The target is a glutathione S-transferase from Actinomycetes: MSPHRLFHLVPEAGWRGTGEAYAPDSLRTEGFVHLSTAAQVAGTAGRFFADVDDLLVLHVEVPTDDPHLRWEPAEGPRGTDDFPHYHRALPRHYVVATSRWRSGADRLGRES

The starting binder is a nanobody: EVQLVESGGGVVQPGGSLRLSCAASLFTFLPDAMYWYRQAAGIERELIASIPLDGSTNYVDSVKGRFTISRDNSENTMYLQMNSLRAEDTGLYYCAALVIDPEDDTDVVLYWGQGTLVTVSS

The predicted pose of the binder on its target:
């Protein structure tokens, strides 16, 4: 079985720095790094990042036995789904690819 | 170039059922996840159900137990079975698909269909 393939959304300006670990503001303010499954990532992008022009998608592979990955309920309007939270600074080597987010939600059928 | 085409919308009485389809034509591989969204008049488009390749479905509370999402990967088609329909289910229903393009463009792309109208009228 492969490690968990998860995603992290971050504006391009926020994907900076060097070192061995990535520590977004949520680690300090909430205690964890927000991650999403493939099923969840579109909902997160639409709810929290709709107005971000340069949104990156970090592809994150977390080993199945990593004890800092926890599946916890989200508060707010996201339904009853559990979301993956990483309870430490995220090792940069877990980020295996970086993609740009593109969405045609307001464009498909409207701008063609 | 990929296309998502929804079908199966219509007018139905409260308590009735509809089955929506979303055909994903011209995809060279299966989408990593597919979704149903709905949009009622004057409201933001709302994610209501999701189905990734591993088949682990998810629903918002308002449709849980009444709607069932499924996919037929051999036909590259997604479905939404809608039972026990209510007036508040009226809206435009959109299919969406998440695709990671492995070729020359490493973007993660969310593709959208054009929508199919569901009207639940008493």
């Amino acid at each position: 079985m492969s490690p968990h393939r998860l995603f992290h959304l971050v504006p391009e300006a926020g994907w900076r720095g060097t070192g061995e670990a990535y520590a977004p503001d949520s680690l300090r303010t909430e205690g964890f790094v927000h991650l999403s499954t493939a099923a969840q990532v579109a909902g997160t992008a639409g709810r929290f990042f709709a107005d971000v022009d340069d949104l990156l998608v970090l592809h994150v592979e977390v080993p199945t036995d990593d004890p800092h990955l926890r599946w916890e309920p989200a508060e707010g309007p996201r339904g009853t789904d559990d979301f993956p939270h990483y309870h430490r600074a995220l090792p940069r080597h877990y980020v295996v690819a970086t993609s740009r987010w593109r969405s045609g939600a307001d464009r498909l059928g409207r701008e063609s | 170039e990929v296309q998502l085409v929804e079908s199966g919308g219509g007018v139905v009485q409260p308590g009735g059922s509809l089955r929506l389809s979303c055909a994903a034509s011209l995809f060279t591989f299966l989408p990593d996840a597919m979704y149903w969204y709905r949009q009622a008049a004057g409201i933001e488009r709302e994610l209501i159900a999701s189905i990734p390749l591993d088949g682990s479905t998810n629903y918002v509370d308002s449709v849980k137990g009444r709607f069932t999402i499924s996919r037929d990967n051999s036909e590259n088609t997604m479905y939404l079975q809608m039972n026990s329909l209510r007036a508040e289910d009226t809206g435009l229903y959109y299919c969406a698909a998440l695709v990671i393009d492995p070729e020359d463009d490493t973007d993660v792309v969310l593709y959208w269909g054009q929508g199919t109208l569901v009207t639940v009228s008493s």

The site spans a target helix around Ala38 to Gly43, a strand from Ala97 to Ser103 with nearby Val57 and His59, and a loop carrying Thr80 and Asp81. The binder's CDR1 and CDR2 face the helix, while CDR3 runs along the strand. Numbering is sequential along each chain and follows no antibody scheme. All structures and outcomes here are computed predictions, untested by experiment. Each variant is compared with the parent sequence, the best design up to that point.

## Val108 and Leu110

Would V108A+L110A make this nanobody worse or better at binding? Far worse, the prediction says. In the parent sequence, Val108 rests against the target's Val57, Ser99 and Trp101, and Leu110 against its Ala42, Trp101 and Ser103. The variant cannot be placed reliably. Lost hydrophobic contact is a plausible cause, but neither swap can be blamed alone.

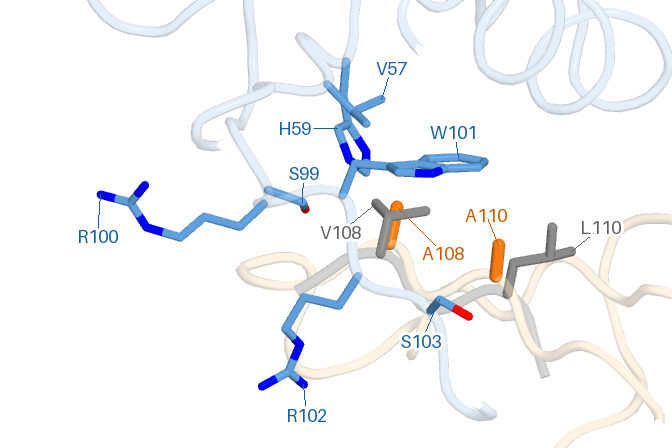
V108A+L110A near Val57, Trp101 and Ser103, with old side chains gray, new ones orange and target residues blue. The close-ups each come from a single predicted structure, whose polar contacts are dashed; a bond that most other predictions lack is treated as absent in the text.

## Tyr35 to leucine

Is it true that Y35L binds more poorly than the parent sequence? Yes, as modelled. Tyr35 hydrogen-bonds to the backbone of target Ala38 and lies against Ala39 and Ala42. Leucine lacks both the ring and the hydroxyl, which may be why no dependable pose emerges.

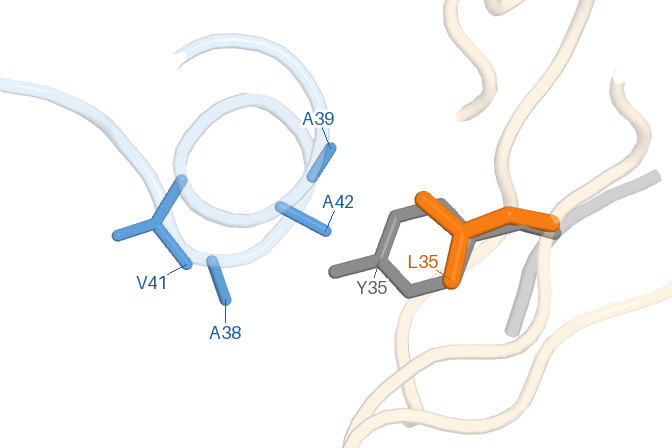
Y35L beside target Ala38, Ala39 and Ala42.

## Leu98 to aspartate

Does L98D give a better, worse or equivalent binder? A worse one is predicted. Leu98 leans on target Trp101, whereas aspartate pairs with target Arg107 in a different pose. That salt bridge apparently cannot replace a nonpolar contact with the indole ring.

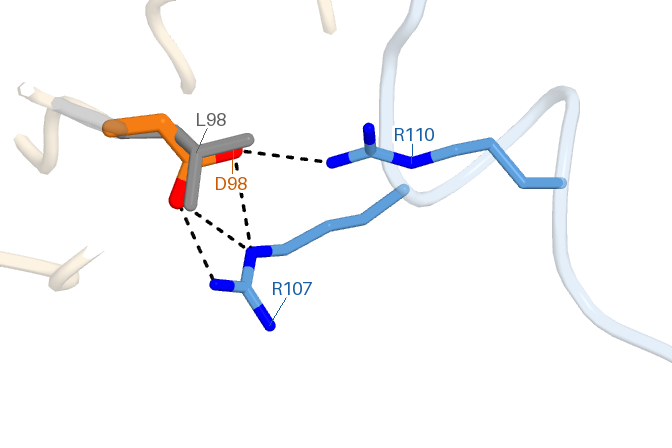
L98D near target Arg107 and Arg110, with the old binder overlaid on the new pose.

## Pro52 to alanine

Is P52A beneficial, detrimental or neutral? Beneficial, by prediction. Proline sits against target Ala39, while alanine only grazes Ala38 and Ala39, and binder Lys64 gains a salt bridge to target Asp81. Removing the ring may let CDR2 settle more comfortably. P52A joins the parent sequence.

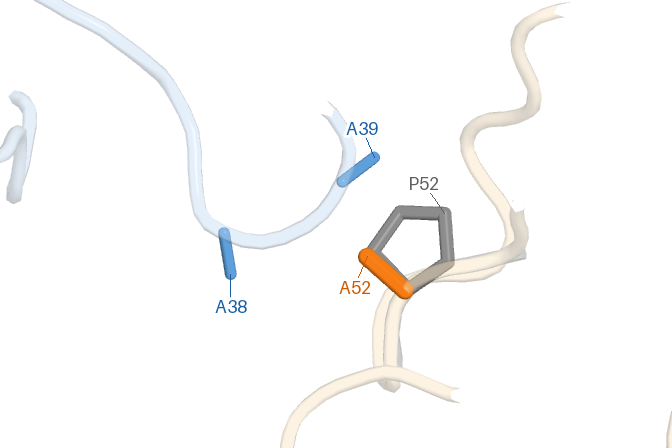
P52A beside target Ala38 and Ala39.

## Ser50 and Val108

What does S50G+V108I do to binding? It enhances predicted binding. Glycine gives up serine's hydrogen bond to the backbone of target Ala39. Isoleucine keeps the contacts with target Val57 and Trp101 and adds Ser99, but loses a backbone bond to Arg102.

Meanwhile, binder Leu47 reaches target Gly43, and binder Asn58 moves its hydrogen bond from target Asp81 to Gln40. The helix may fit more snugly, though this variant does not separate the swaps. Both are carried forward.

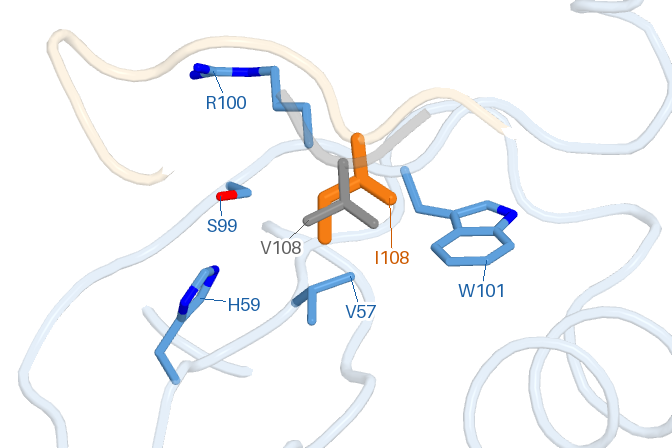
V108I among target Val57, Ser99 and Trp101.

## Asp107 to glycine

Would D107G weaken or strengthen binding? It is expected to weaken it. Asp107 forms a salt bridge with target Arg102, which glycine scarcely reaches. Losing the side chain, and perhaps loosening the loop, could account for the cost.

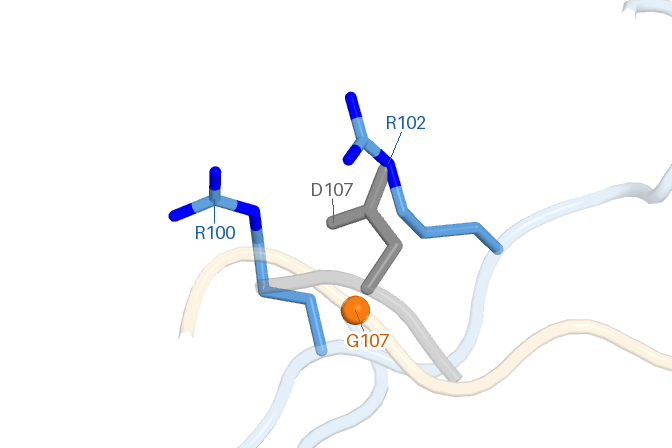
D107G near target Arg100 and Arg102.

## Leu110 and Tyr111

Should we believe a colleague who thinks L110Q+Y111G binds more poorly? Yes, predicted binding falls sharply, with no reliable pose. Leu110 covers target Ala42 and Trp101, a surface likely to suit polar glutamine less well. Tyr111 has no consistent target contact but might support the loop, so either swap could contribute.

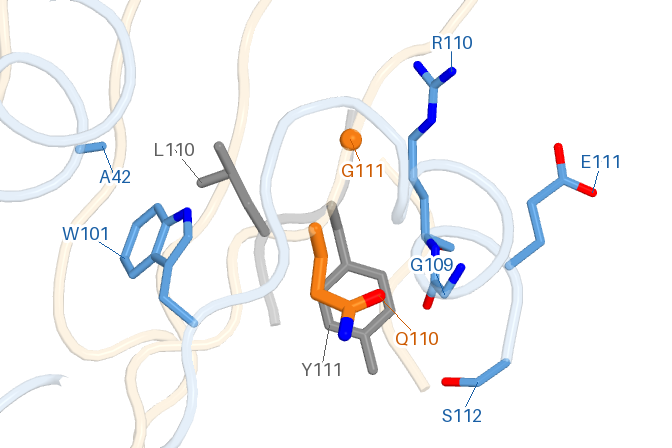
L110Q+Y111G overlaid on the earlier pose, near target Ala42 and Trp101.

## Leu98 to serine

How does L98S rate: better, worse or equivalent? Much worse in the model. Small, polar serine loses leucine's contact with target Trp101 and finds no lasting partner. Binder Asp104 and Asp105 gain hydrogen bonds to the backbone of target Thr98, evidently too little compensation.

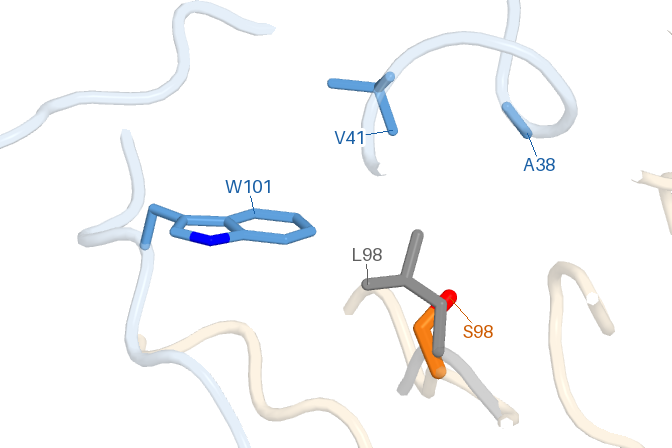
L98S near target Ala38, Val41 and Trp101.

## Gly50 and Pro102

Which word fits G50S+P102D: beneficial, detrimental or neutral? Detrimental, as computed. Serine regains its bond to target Ala39, and aspartate makes a salt bridge with target Arg5, which proline only brushed. However, binder Leu47 loses target Gly43, and binder Asn58 returns from Gln40 to Asp81 on the target. This reverses changes that accompanied Gly50, casting suspicion on serine without isolating it.

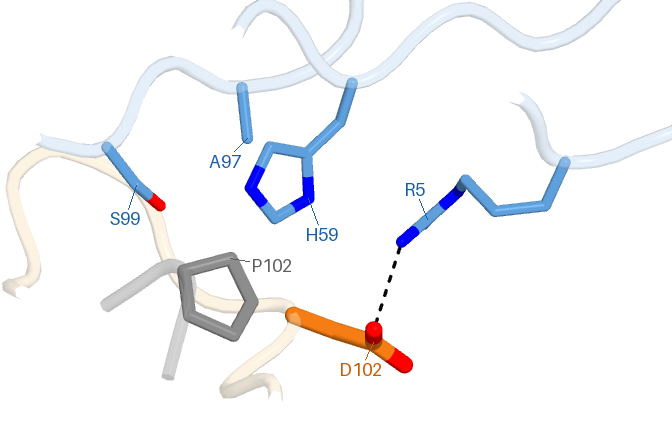
P102D near target Arg5, His59 and Ala97.

## Ile108 to aspartate

What is the consequence of I108D? Reduced binding is predicted. Aspartate hydrogen-bonds to target Ser99, still touches Trp101 and makes backbone bonds to Arg100 and Arg102, but loses isoleucine's contact with Val57. Placing a charge in this largely nonpolar spot probably costs more than the added bonds return.

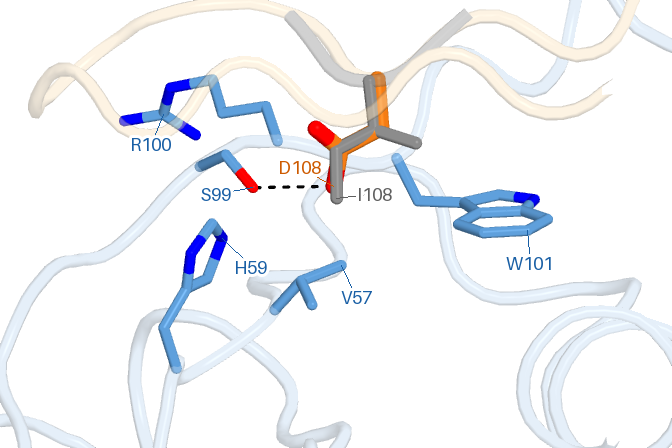
I108D among target Val57, Ser99 and Trp101.

## Tyr35 and Thr106

Would Y35V+T106W leave the binder worse or better off? Far worse, in the prediction. Valine loses tyrosine's bond to target Ala38 and hardly meets the helix. Tryptophan lies against target His59 and Ala97, where threonine had only skimmed the strand. The pose shifts, and binder Ile108 loses its backbone bond to target Arg100. The blame cannot be divided.

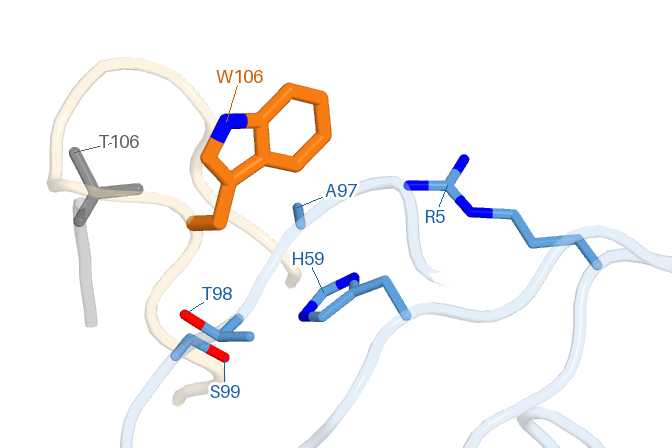
T106W near target His59, Ala97 and Ser99, with the old binder overlaid on the new pose.

## Asp32 and Asn58

Is D32S+N58W a poorer binder than the parent sequence? Yes, by a wide predicted margin. Position 32 grazes target Ala38 either way. Tryptophan keeps asparagine's contacts with target Ala39 and Gln40 and adds Asp81, but forfeits the hydrogen bond to Gln40, while binder Leu47 leaves target Gly43. Bulk may be the trouble, though D32S could also matter.

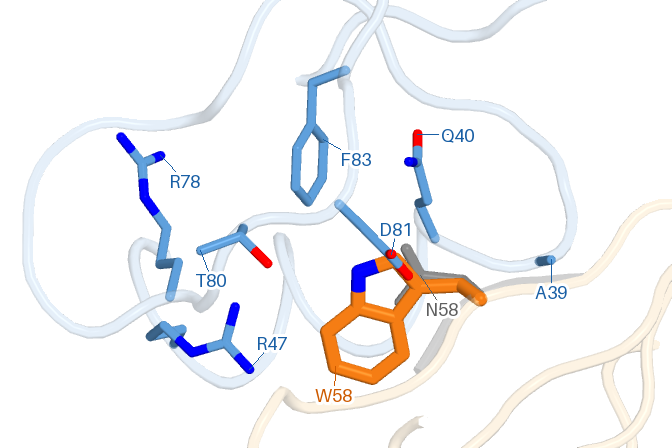
N58W near target Ala39, Gln40 and Asp81.

## Ala33 to tyrosine

Is A33Y a better, worse or equivalent binder? It is modelled as much worse. Alanine's methyl group sits directly against target Ala38, and with tyrosine no trustworthy pose is found. There is probably no room for a ring.

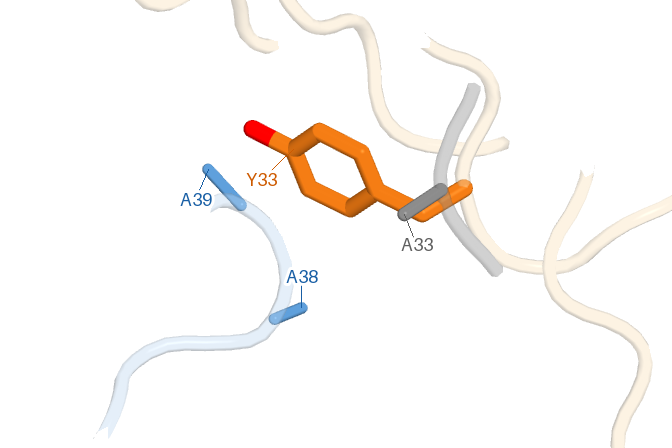
A33Y beside target Ala38 and Ala39.

## Ile108 to alanine

Would you call I108A beneficial, detrimental or neutral? The prediction is beneficial. Alanine gives up packing against target Val57, Ser99 and Trp101, yet its backbone now bonds to Arg102 as well as Arg100. Binder Leu110 gains backbone bonds to target Arg102 and Gly104, and binder Trp112 bonds to target Ser103.

A small side chain seems to let the strands pair more fully. This also points to L110A as the likelier culprit in V108A+L110A, although the background differs. Ala108 enters the parent sequence.

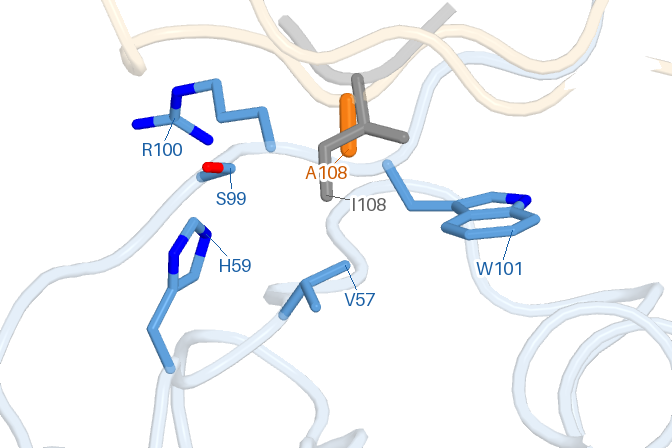
I108A near target Val57, Arg100 and Trp101.

## Ala108 and Val109

How would you sum up A108V+V109A? Predicted binding is reduced. Val108 keeps both backbone bonds and adds contact with target Val57 and Trp101, while Ala109 largely loses valine's hold on target Arg102. Binder Ile100 and Leu110 also part from target His59 and Trp101, respectively. Either swap could be responsible.

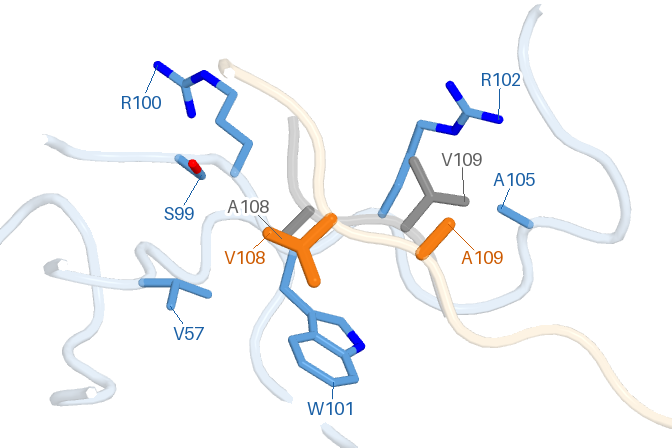
A108V+V109A near target Val57, Trp101 and Arg102.

## Ser56 to proline

Would S56P make binding worse or better? Neither, as modelled. Both residues only brush target Ala39, which may explain the tolerance, and binder Trp112 loses contact with target Ala105 at no evident cost. The parent sequence keeps serine.

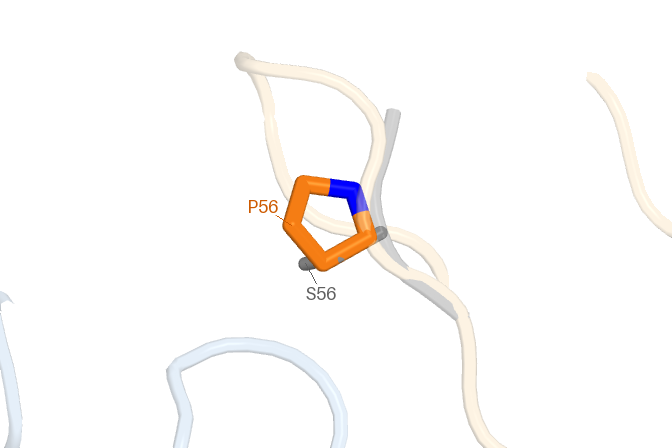
S56P, with no target residue close enough to draw.

## Ala33 to valine

Does A33V bind more poorly, as a colleague might suppose? Yes, far more poorly by prediction. Valine touches target Ala39 as well as Ala38, but the pose shifts and binder Leu47 and Asn58 lose helix contacts, despite gains along CDR3. Even two extra methyl groups seem to act as a wedge.

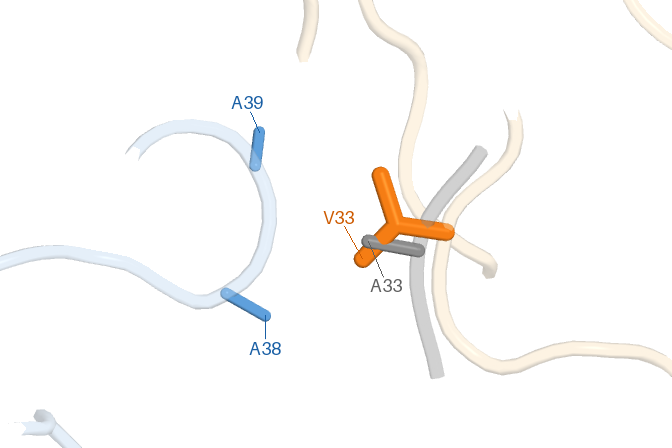
A33V beside target Ala38 and Ala39.

## Tyr35 to glutamate

Where does Y35E land: better, worse or equivalent? Its computed binding is worse. Glutamate loses tyrosine's bond to target Ala38 and merely skims Ala39, Ala42 and Gly43. The pose shifts, again costing binder Leu47 and Asn58 helix contacts. A flexible, charged chain appears a poor substitute for the ring.

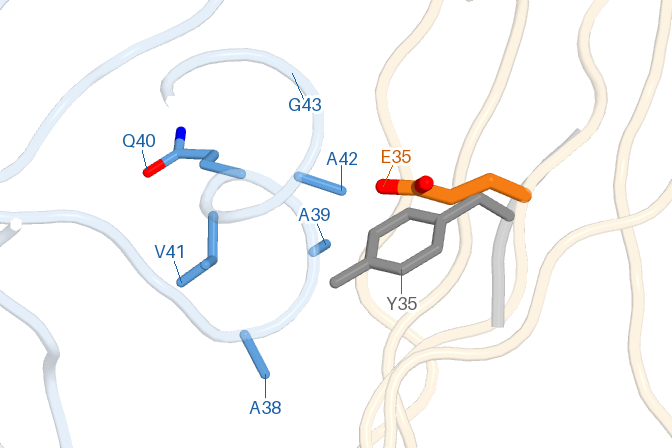
Y35E alongside target Ala38 through Gly43.

## Asp107 to methionine

Is D107M best described as beneficial, detrimental or neutral? Neutral, in the model. Methionine loses the salt bridge but lies against target Arg100 and Arg102. Since glycine fared worse here, packing along the arginines can apparently stand in for charge pairing. Aspartate stays.

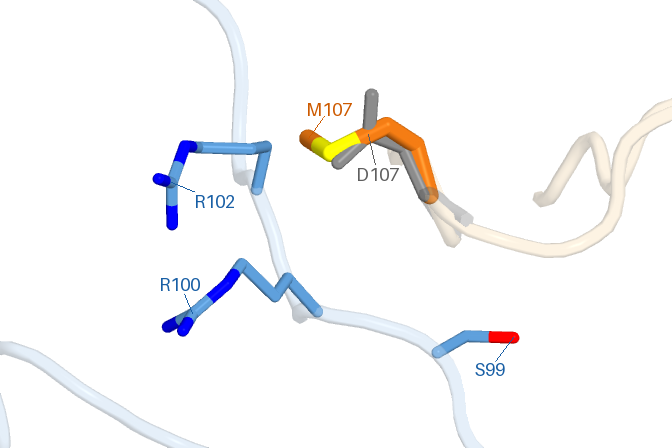
D107M near target Arg100 and Arg102.

## What the predictions favor

The best design carries S50G+P52A+V108A relative to the start and is predicted to bind far better: EVQLVESGGGVVQPGGSLRLSCAASLFTFLPDAMYWYRQAAGIERELIAGIALDGSTNYVDSVKGRFTISRDNSENTMYLQMNSLRAEDTGLYYCAALVIDPEDDTDAVLYWGQGTLVTVSS

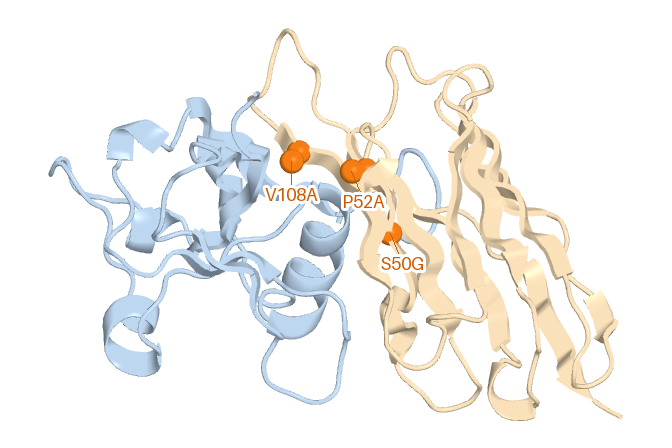
The whole final complex, with the target pale blue, the binder pale orange and side chains that differ from the start as orange spheres.

Against the target helix, the predictions favor binder Tyr35, with its ring and hydroxyl, amid small residues: Ala33, Ala52 and probably Gly50. Binder Asn58 appears to suit target Gln40, although it and position 50 change only alongside other swaps.

Along the target strand, they favor backbone pairing, helped by a small, uncharged alanine at binder position 108. Binder Leu98, and probably Leu110, supply nonpolar cover for target Trp101, while binder position 107 does well with a side chain that engages target Arg102 by charge or packing.

They disfavor extra bulk at binder position 33, replacing Tyr35, polar residues at 98, glycine at 107 and aspartate at 108. An added contact seems worth little if it disturbs the close fit to the helix or the strand.